Designing an antibody Fv against a Bacteroidales class I SAM-dependent methyltransferase

The target sequence, possibly one domain of the enzyme, is: MQSRQLNRRQYFNELATTSEKYFIPYIKRYRQVGKGTKVLEIGCGDGGNLLPFSRMGCDVVGVDMAEGRIRDARKFFQENGAKGRFIASDVFLLKELRHQFDLIVCHDVIEHIDDKEEFMHKCKQLLKTPGGGNFHVLSCLADAFRWASADMPKPLPLAPAFLSPASDEIV

The starting Fv is: VH: QVQLKESGPDLVQPSQTLSLTCTVSGFSLTLSRFHWVRQPPGKGLEWVGTLNNNGTTHYNSALKSRLSISRDTSKNQVFLKLSSLETEDTAMYYCTREDLWYDTSEGMDYWGQGTSVTVSS VL: DIQMTQTTSSLSASLGDRVTFSCRASQDVDIFLNWYQQKPDGTVKLLIFYIKNLASGVPSRFSGSGSGTDYSLTIANLEQEDFATYFCQQDDDTLRTFGSGTKLEIK

Folding the sequences together gives this model.
């Protein structure tokens, strides 16, 4: 087993811990998250952020451009006995995902978007329509998450996760 | 319901180009991978190539110089073209899908019936 | 390219028997090892994915195991429908390779 594969597994676990400990409690201040909540992560990488959502009974979907990351995401969910769907694609080309989600998570994605208003408009097309279910908030967790990450305690196991070589490997 | 059906010529000559079509229904091409798999008479299964959900391809190393896999999503069709045919290309050709979305098994979970192709002068 | 070896070309067994099929990879294939069944009429179906997970509709008498380079498929309590050819297959994300297959024949 190569050290890069071990590091990716460690990063997955660190993201899962961070998501459970910080992201989910933050989101819960604004909406319910639980069984049947449909969650999409755009730029999901290895899927670590989605694991605690899946464990709560959410229906989770991860999309990333990198096929190798999506393959790892499926493997790591399988190893953890968790359910999730992972697709390597530009999420906005998948018409089947339109109007399907209660919550969209973006981690380390939105800061690279030049036209944030256009991005948010496109994301609204993935959310359930008003009056059609429990959705309203496109979580800009990338902005709040980056802020929370900058202010969080940085024990050695967590700091590498937030400085993430994985976001530099998303091509 | 998921269906895949291969079609094309059953007899072709060496040096010609084989053209096969897989017509599908019951699932989305952008949420699935597609594979072509062949089986020469009396032999095992041989993976020919893959068409990913985003349109990219991977080909068997021995065939890739002669091989092209493509799709028409509006017609629900996946295509195989194999040029410079040899008698060793005689086989049953299957199209098969890999589900990426509908929460089914990971692998080639639905197979067509196959179409027989003979390469002979 | 990864090579998949099924050294046994055929096995003979009776109804009710327990049989085990072997498959060896030329290198570690992680969890990405599947098993397929091909009936005598040529129909193929997925039996097991990721070493040990049963595909939809596959009876619990089928099981898979292994790690590293050595993998096995076991059928407990053979039934008439189980007499077929069994292929292992690996998926390294870019290439796929099938083993040569093991035919299970009625004794």

The site spans a target helix bearing E67, R71, R74, K75, Q78 and E79, strand residues V61 and R85 to A88, and a second helix with E96 and L97. VL meets the first helix, while VH covers the strands and reaches both helices. Numbering is sequential along each chain, and residues without VH or VL belong to the target. All structures are computed, and the effect of each substitution is inferred from those predictions rather than measured.

What happens in the first round, with VH R33→E, VH N53→R, VL D30→F and VL D93→Y? VH R33 and VL D93 sit near like charges, R74 and E67, and VL D93 also packs against R71. VH N53 hydrogen-bonds to the A88 backbone, and VL D30 forms a salt bridge with K75. The variant is predicted to bind far more weakly than the start. It has no reliable pose, but losing two polar contacts may outweigh any relief from repulsion.

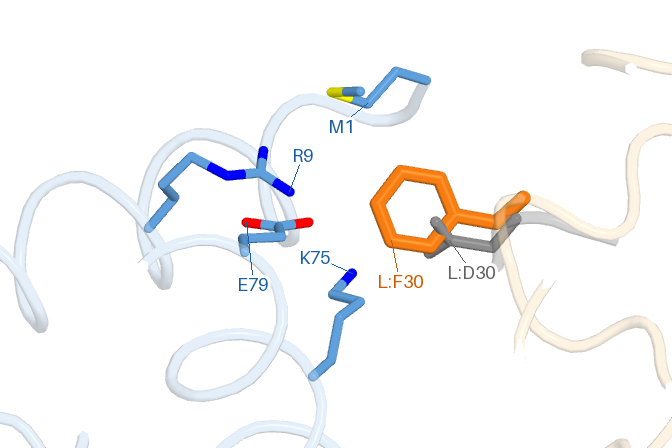
VL D30→F overlaid on the earlier pose near K75 and E79, with the old side chain gray, the new one orange and target residues blue. Dashes in these pictures mark polar contacts in a single prediction; the discussion ignores those that don't recur across predictions.

How do VH H58→Y, VH D103→P, VL D91→E and VL D93→E fare? VH H58 grazes E67, and VH D103 has no stable contact. Both VL aspartates meet R71, VL D91 through a salt bridge and a backbone hydrogen bond. Predicted binding is much weaker, and the Fv cannot be placed with confidence. The glutamates keep the charge, but their extra length may fit poorly around R71.

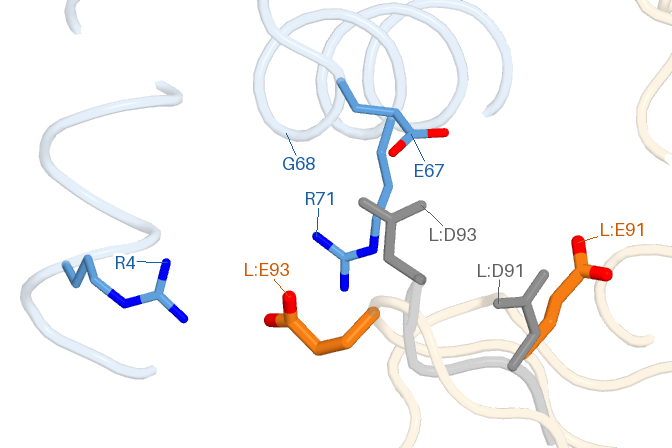
VL D93→E and VL D91→E beside E67, G68 and R71.

What follows from VL D30→Q, VL I31→Q and VL D93→V? The original residues pair with K75, pack against K75 and Q78, and rest on R71, respectively. This design is also expected to bind far more weakly. No dependable pose emerges, though neutral glutamine cannot replace the salt bridge to K75.

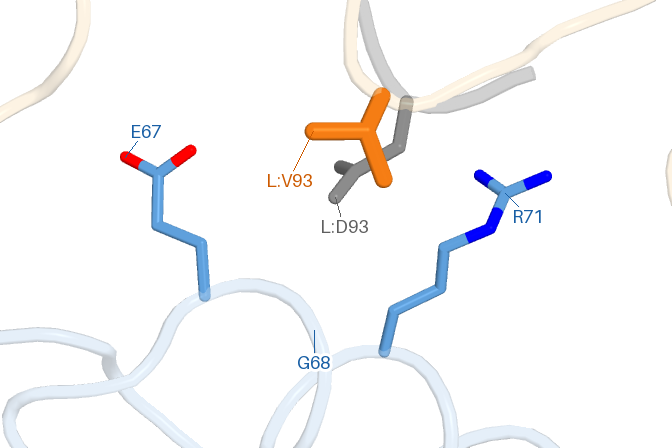
VL D93→V overlaid on the earlier pose near E67, G68 and R71.

What about VH N52→V, VH N53→S and VL D92→S? The asparagines hydrogen-bond to E67 and the A88 backbone, while VL D92 brushes R71. The prediction is for weaker binding. The valine packs against E67, the serine hardly reaches A88, and VL D93 loses its packing on R71. VH H58 and VH N54 take over the hydrogen bonds to E67 and A88, apparently without fully compensating.

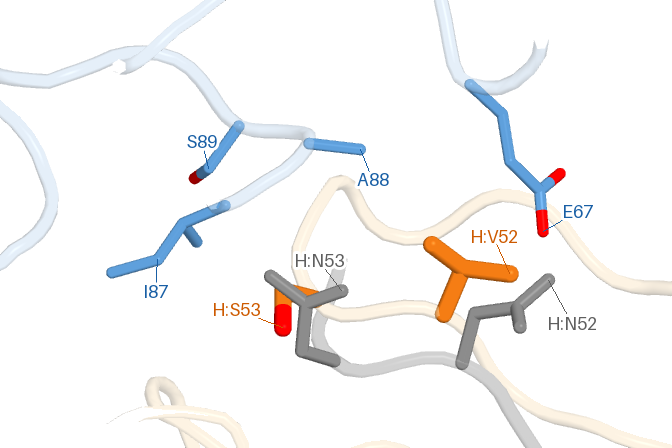
VH N53→S and VH N52→V with E67, I87, A88 and S89.

Where do VH S28→P, VH N52→D, VH D103→S and VL F32→G lead? VH S28 and VH N52 hydrogen-bond to E96 and E67, VH D103 holds nothing steadily, and VL F32 lies against R71 and K75. Modelled binding becomes far weaker. Proline keeps only the packing on E96, the new aspartate faces the like charge of E67, and glycine gives up the ring's contacts. Any of these could contribute.

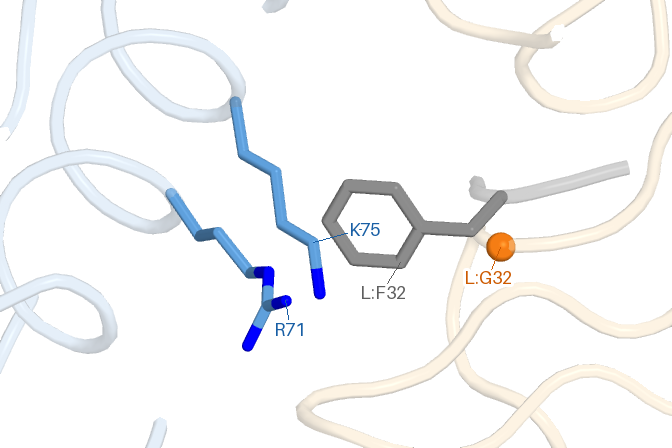
VL F32→G next to R71 and K75.

What is the effect of VH T30→L, VH N52→Y, VH N53→L and VL I31→D? VH T30 skims L94 and E96, the asparagines bond to E67 and A88, and VL I31 packs against K75 and Q78. The Fv is predicted to bind much more weakly. Tyrosine and leucine lose the asparagines' hydrogen bonds. VL D31 gains a salt bridge to K75 but sits near E79, which may offset the attraction.

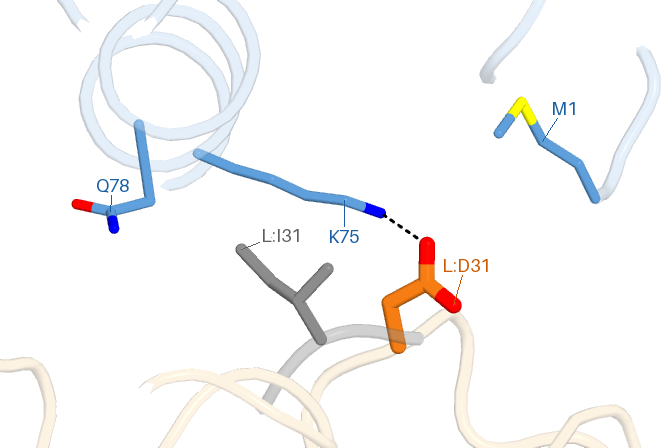
VL I31→D beside K75 and Q78.

How does the Fv respond to VH N53→D, VH E106→L, VL Y50→W and VL D92→L? VH N53 bonds to A88 and VL Y50 rests on Q78, while VH E106 and VL D92 lightly touch R74 and R71. Far weaker binding is predicted, with no trustworthy pose. Removing two acids near arginines is one possible cause, and crowding Q78 is another.

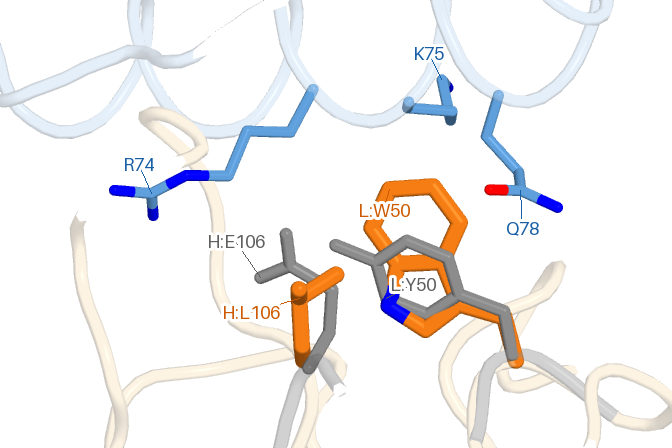
VL Y50→W and VH E106→L overlaid on the earlier pose near R74, K75 and Q78.

What comes of VH N52→T, VH H58→Y, VH T104→N and VL D93→P? VH N52 bonds to E67, VH H58 grazes it, and VH T104 has no lasting contact. VL D93 packs against R71 close to E67. This variant is predicted to bind more tightly and becomes the best design so far, so all four substitutions carry forward.

VH N104 hydrogen-bonds to the G84 backbone and packs against R85, and VH N54 bonds to the A88 backbone. VL P93 keeps the R71 packing without a negative charge near E67. Together these gains plausibly outweigh the loss of the hydrogen bond to E67 and of the VL D91 salt bridge.

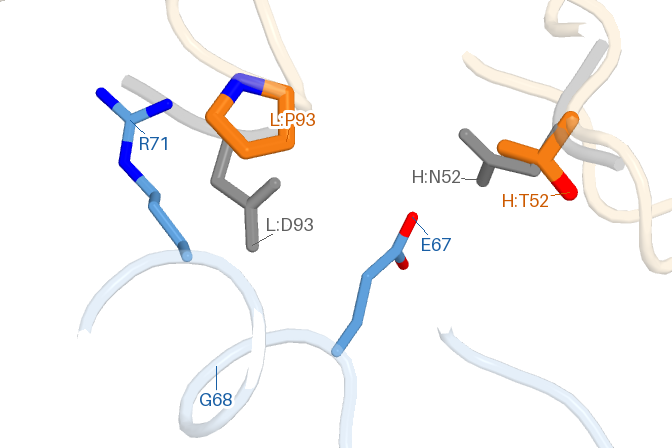
VL D93→P and VH N52→T near E67, G68 and R71.

What do VH T30→N, VH Y102→A and VL L33→F do? The two VH residues only brush the region around E96, and VL L33 has no regular target contact. Tighter binding is predicted, and all three join the best design so far.

The new side chains make little or no contact, so their own interactions do not explain the gain. VH L100 acquires a backbone hydrogen bond to R74, while VH N104 gives up its earlier G84 bond and R85 packing. The third VH loop may be settling differently against the target.

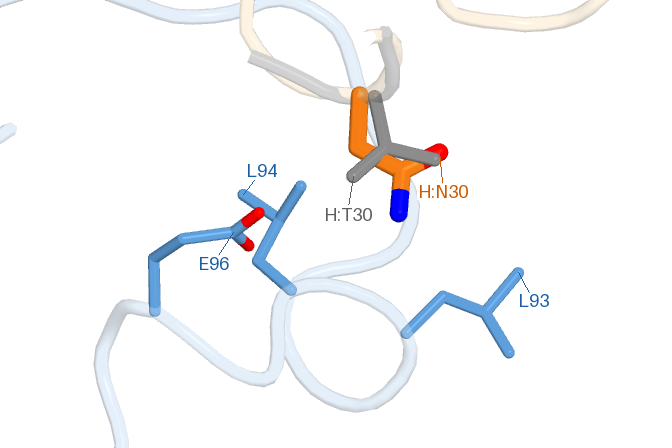
VH T30→N beside L93, L94 and E96.

On this background, what about VH S28→Y, VH T52→R, VH D103→Y and VL D92→R? VH S28 bonds to E96, and VH D103 now packs against K83 and forms a salt bridge with R85. VH T52 and VL D92 graze E67 and R71. The result is predicted to bind more weakly. VH R52 pairs with E67 and VH Y103 hydrogen-bonds to R85, but the R85 salt bridge, the E96 hydrogen bond and the VH N54 bond to A88 disappear. Those losses may together outweigh the new contacts.

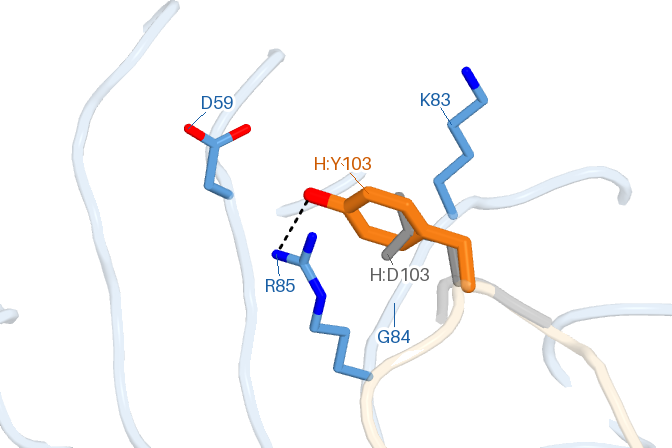
VH D103→Y with K83, G84 and R85.

How do VH N54→T, VH T56→K and VH D103→P compare? VH N54 bonds to A88, VH T56 has no steady partner, and VH D103 pairs with R85. Predicted binding is essentially unchanged, and the substitutions are not kept. The threonine packs against S89, the lysine just reaches E67, and the proline rests on R85. Neither the lost hydrogen bond nor the lost salt bridge seems indispensable here.

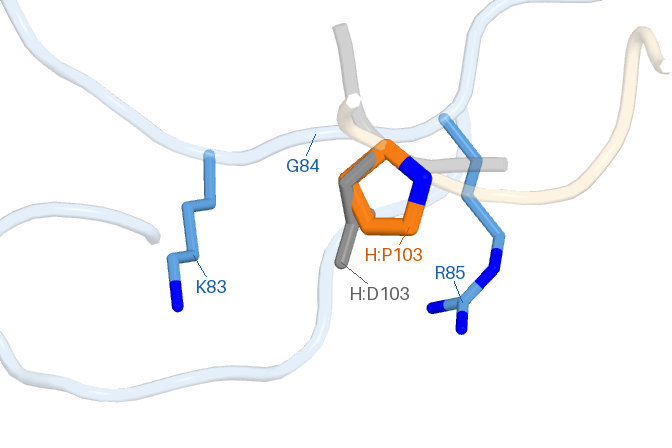
VH D103→P with K83, G84 and R85.

What happens with VH N53→Y, VH S105→Y, VL D30→L and VL D92→N? VH N53 bonds to A88, the VH S105 backbone bonds to R74, VL D30 pairs with K75, and VL D92 brushes R71. The design is expected to bind far more weakly, and its pose is uncertain. As in the first round, VH N53 and VL D30 are replaced together, so their effects cannot be separated.

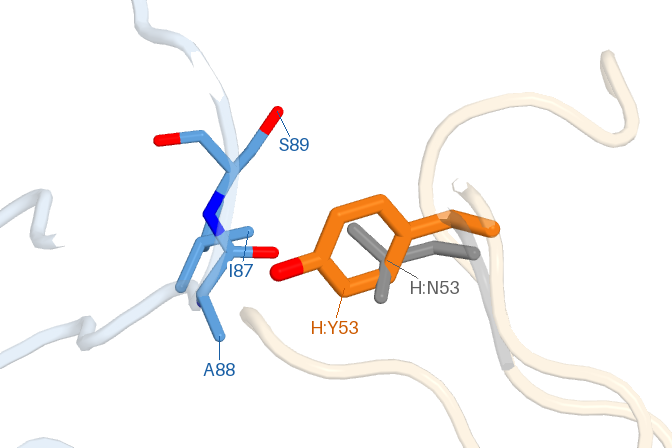
VH N53→Y overlaid on the earlier pose near I87, A88 and S89.

What results from VH T52→N, VH L100→E, VL Y50→N and VL D92→W? The VH L100 backbone bonds to R74 and VL Y50 packs against Q78, while the other two skim E67 and R71. Binding is predicted to be much weaker. VH E100 gains a salt bridge to R74 and VL N50 a hydrogen bond to Q78. However, VL F32 leaves K75, VH N54 loses A88, and VH R33 approaches the like charge of R71, suggesting a disturbed overall fit.

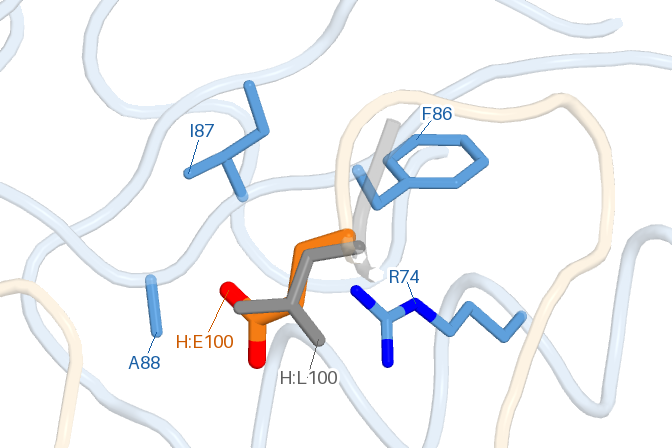
VH L100→E with R74, F86, I87 and A88.

And VH L31→W, VH N104→D, VL D30→G and VL F32→I? VH L31 packs against I87 and E96, VH N104 bonds to the backbone of A82 and G84, and both VL residues hold K75, with VL F32 also on R71. The prediction is for far weaker binding, without a credible pose. Glycine forfeits the salt bridge, and aspartate lacks the amide that can donate to a backbone carbonyl. Either might matter.

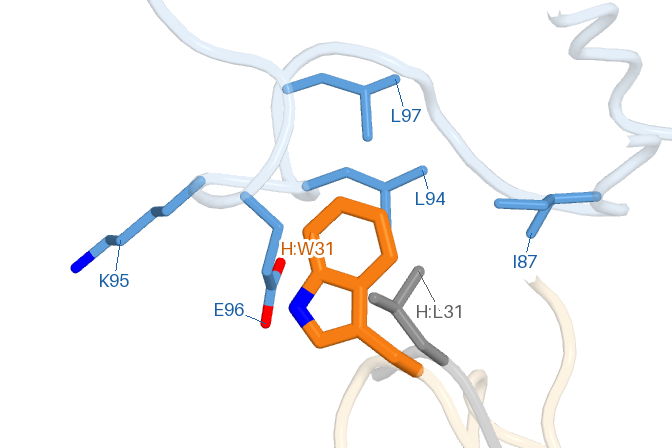
VH L31→W overlaid on the earlier pose near I87, L94, E96 and L97.

What follows from VH W101→G, VH D103→L and VL F32→Y? VH W101 packs against V61, R85, I87 and L97, VH D103 pairs with R85, and VL F32 covers R71 and K75. This Fv is predicted to bind more weakly. Glycine retains only a backbone hydrogen bond to R85, leucine packs along K83 to R85, and tyrosine keeps R71 but loses K75. Uncovering the hydrophobic patch is a likely cost, though it is not tested alone.

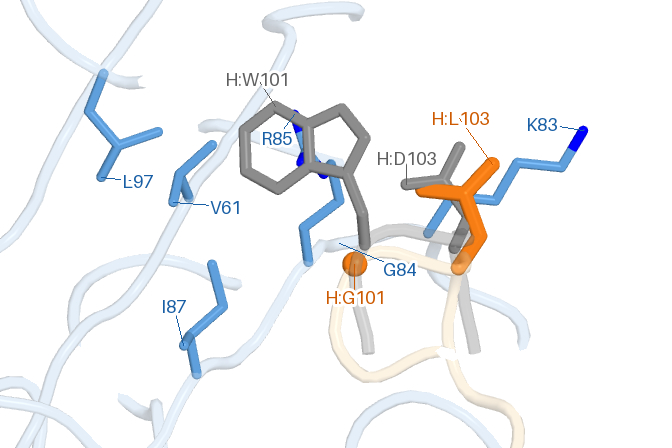
VH W101→G and VH D103→L with V61, K83, R85, I87 and L97.

The best design overall comes from round nine and is predicted to bind more tightly than the start, with a confidently modelled interface. It carries VH T30→N, N52→T, H58→Y, Y102→A and T104→N, plus VL L33→F and D93→P.

Its sequence is: VH: QVQLKESGPDLVQPSQTLSLTCTVSGFSLNLSRFHWVRQPPGKGLEWVGTLTNNGTTYYNSALKSRLSISRDTSKNQVFLKLSSLETEDTAMYYCTREDLWADNSEGMDYWGQGTSVTVSS VL: DIQMTQTTSSLSASLGDRVTFSCRASQDVDIFFNWYQQKPDGTVKLLIFYIKNLASGVPSRFSGSGSGTDYSLTIANLEQEDFATYFCQQDDPTLRTFGSGTKLEIK

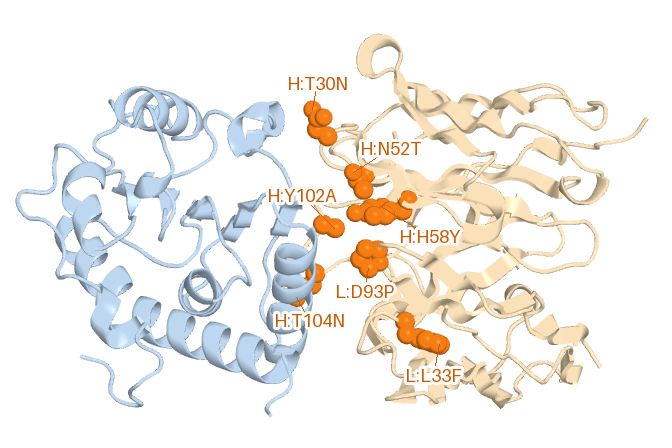
The final complex, with the target pale blue, the binder pale orange and side chains that differ from the start as orange spheres.

So what does this target want from a binder? Every round changes several residues, so the preferences are inferences. On the strands, the predictions favor a large aromatic at VH W101 over V61, I87 and L97, and an amide at VH N53 for the A88 backbone. VH S28 and L31 supply a small hydrogen-bonding group and a hydrophobic one at E96. The third VH loop holds R74 through the L100 and S105 backbones and acidic E106, while its N104 bonds to A82 and G84.

Along the first helix, the predictions favor an acid at VL D30 for K75, packing from hydrophobic VL I31 and aromatic VL F32 and Y50, and an uncharged proline at VL 93 against R71. They disfavor an acid at VH 52 facing E67, and variants that strip away large packing residues or replace VL D30 or VH N53. A new salt bridge is no guarantee of tighter predicted binding, especially when established contacts are lost with it.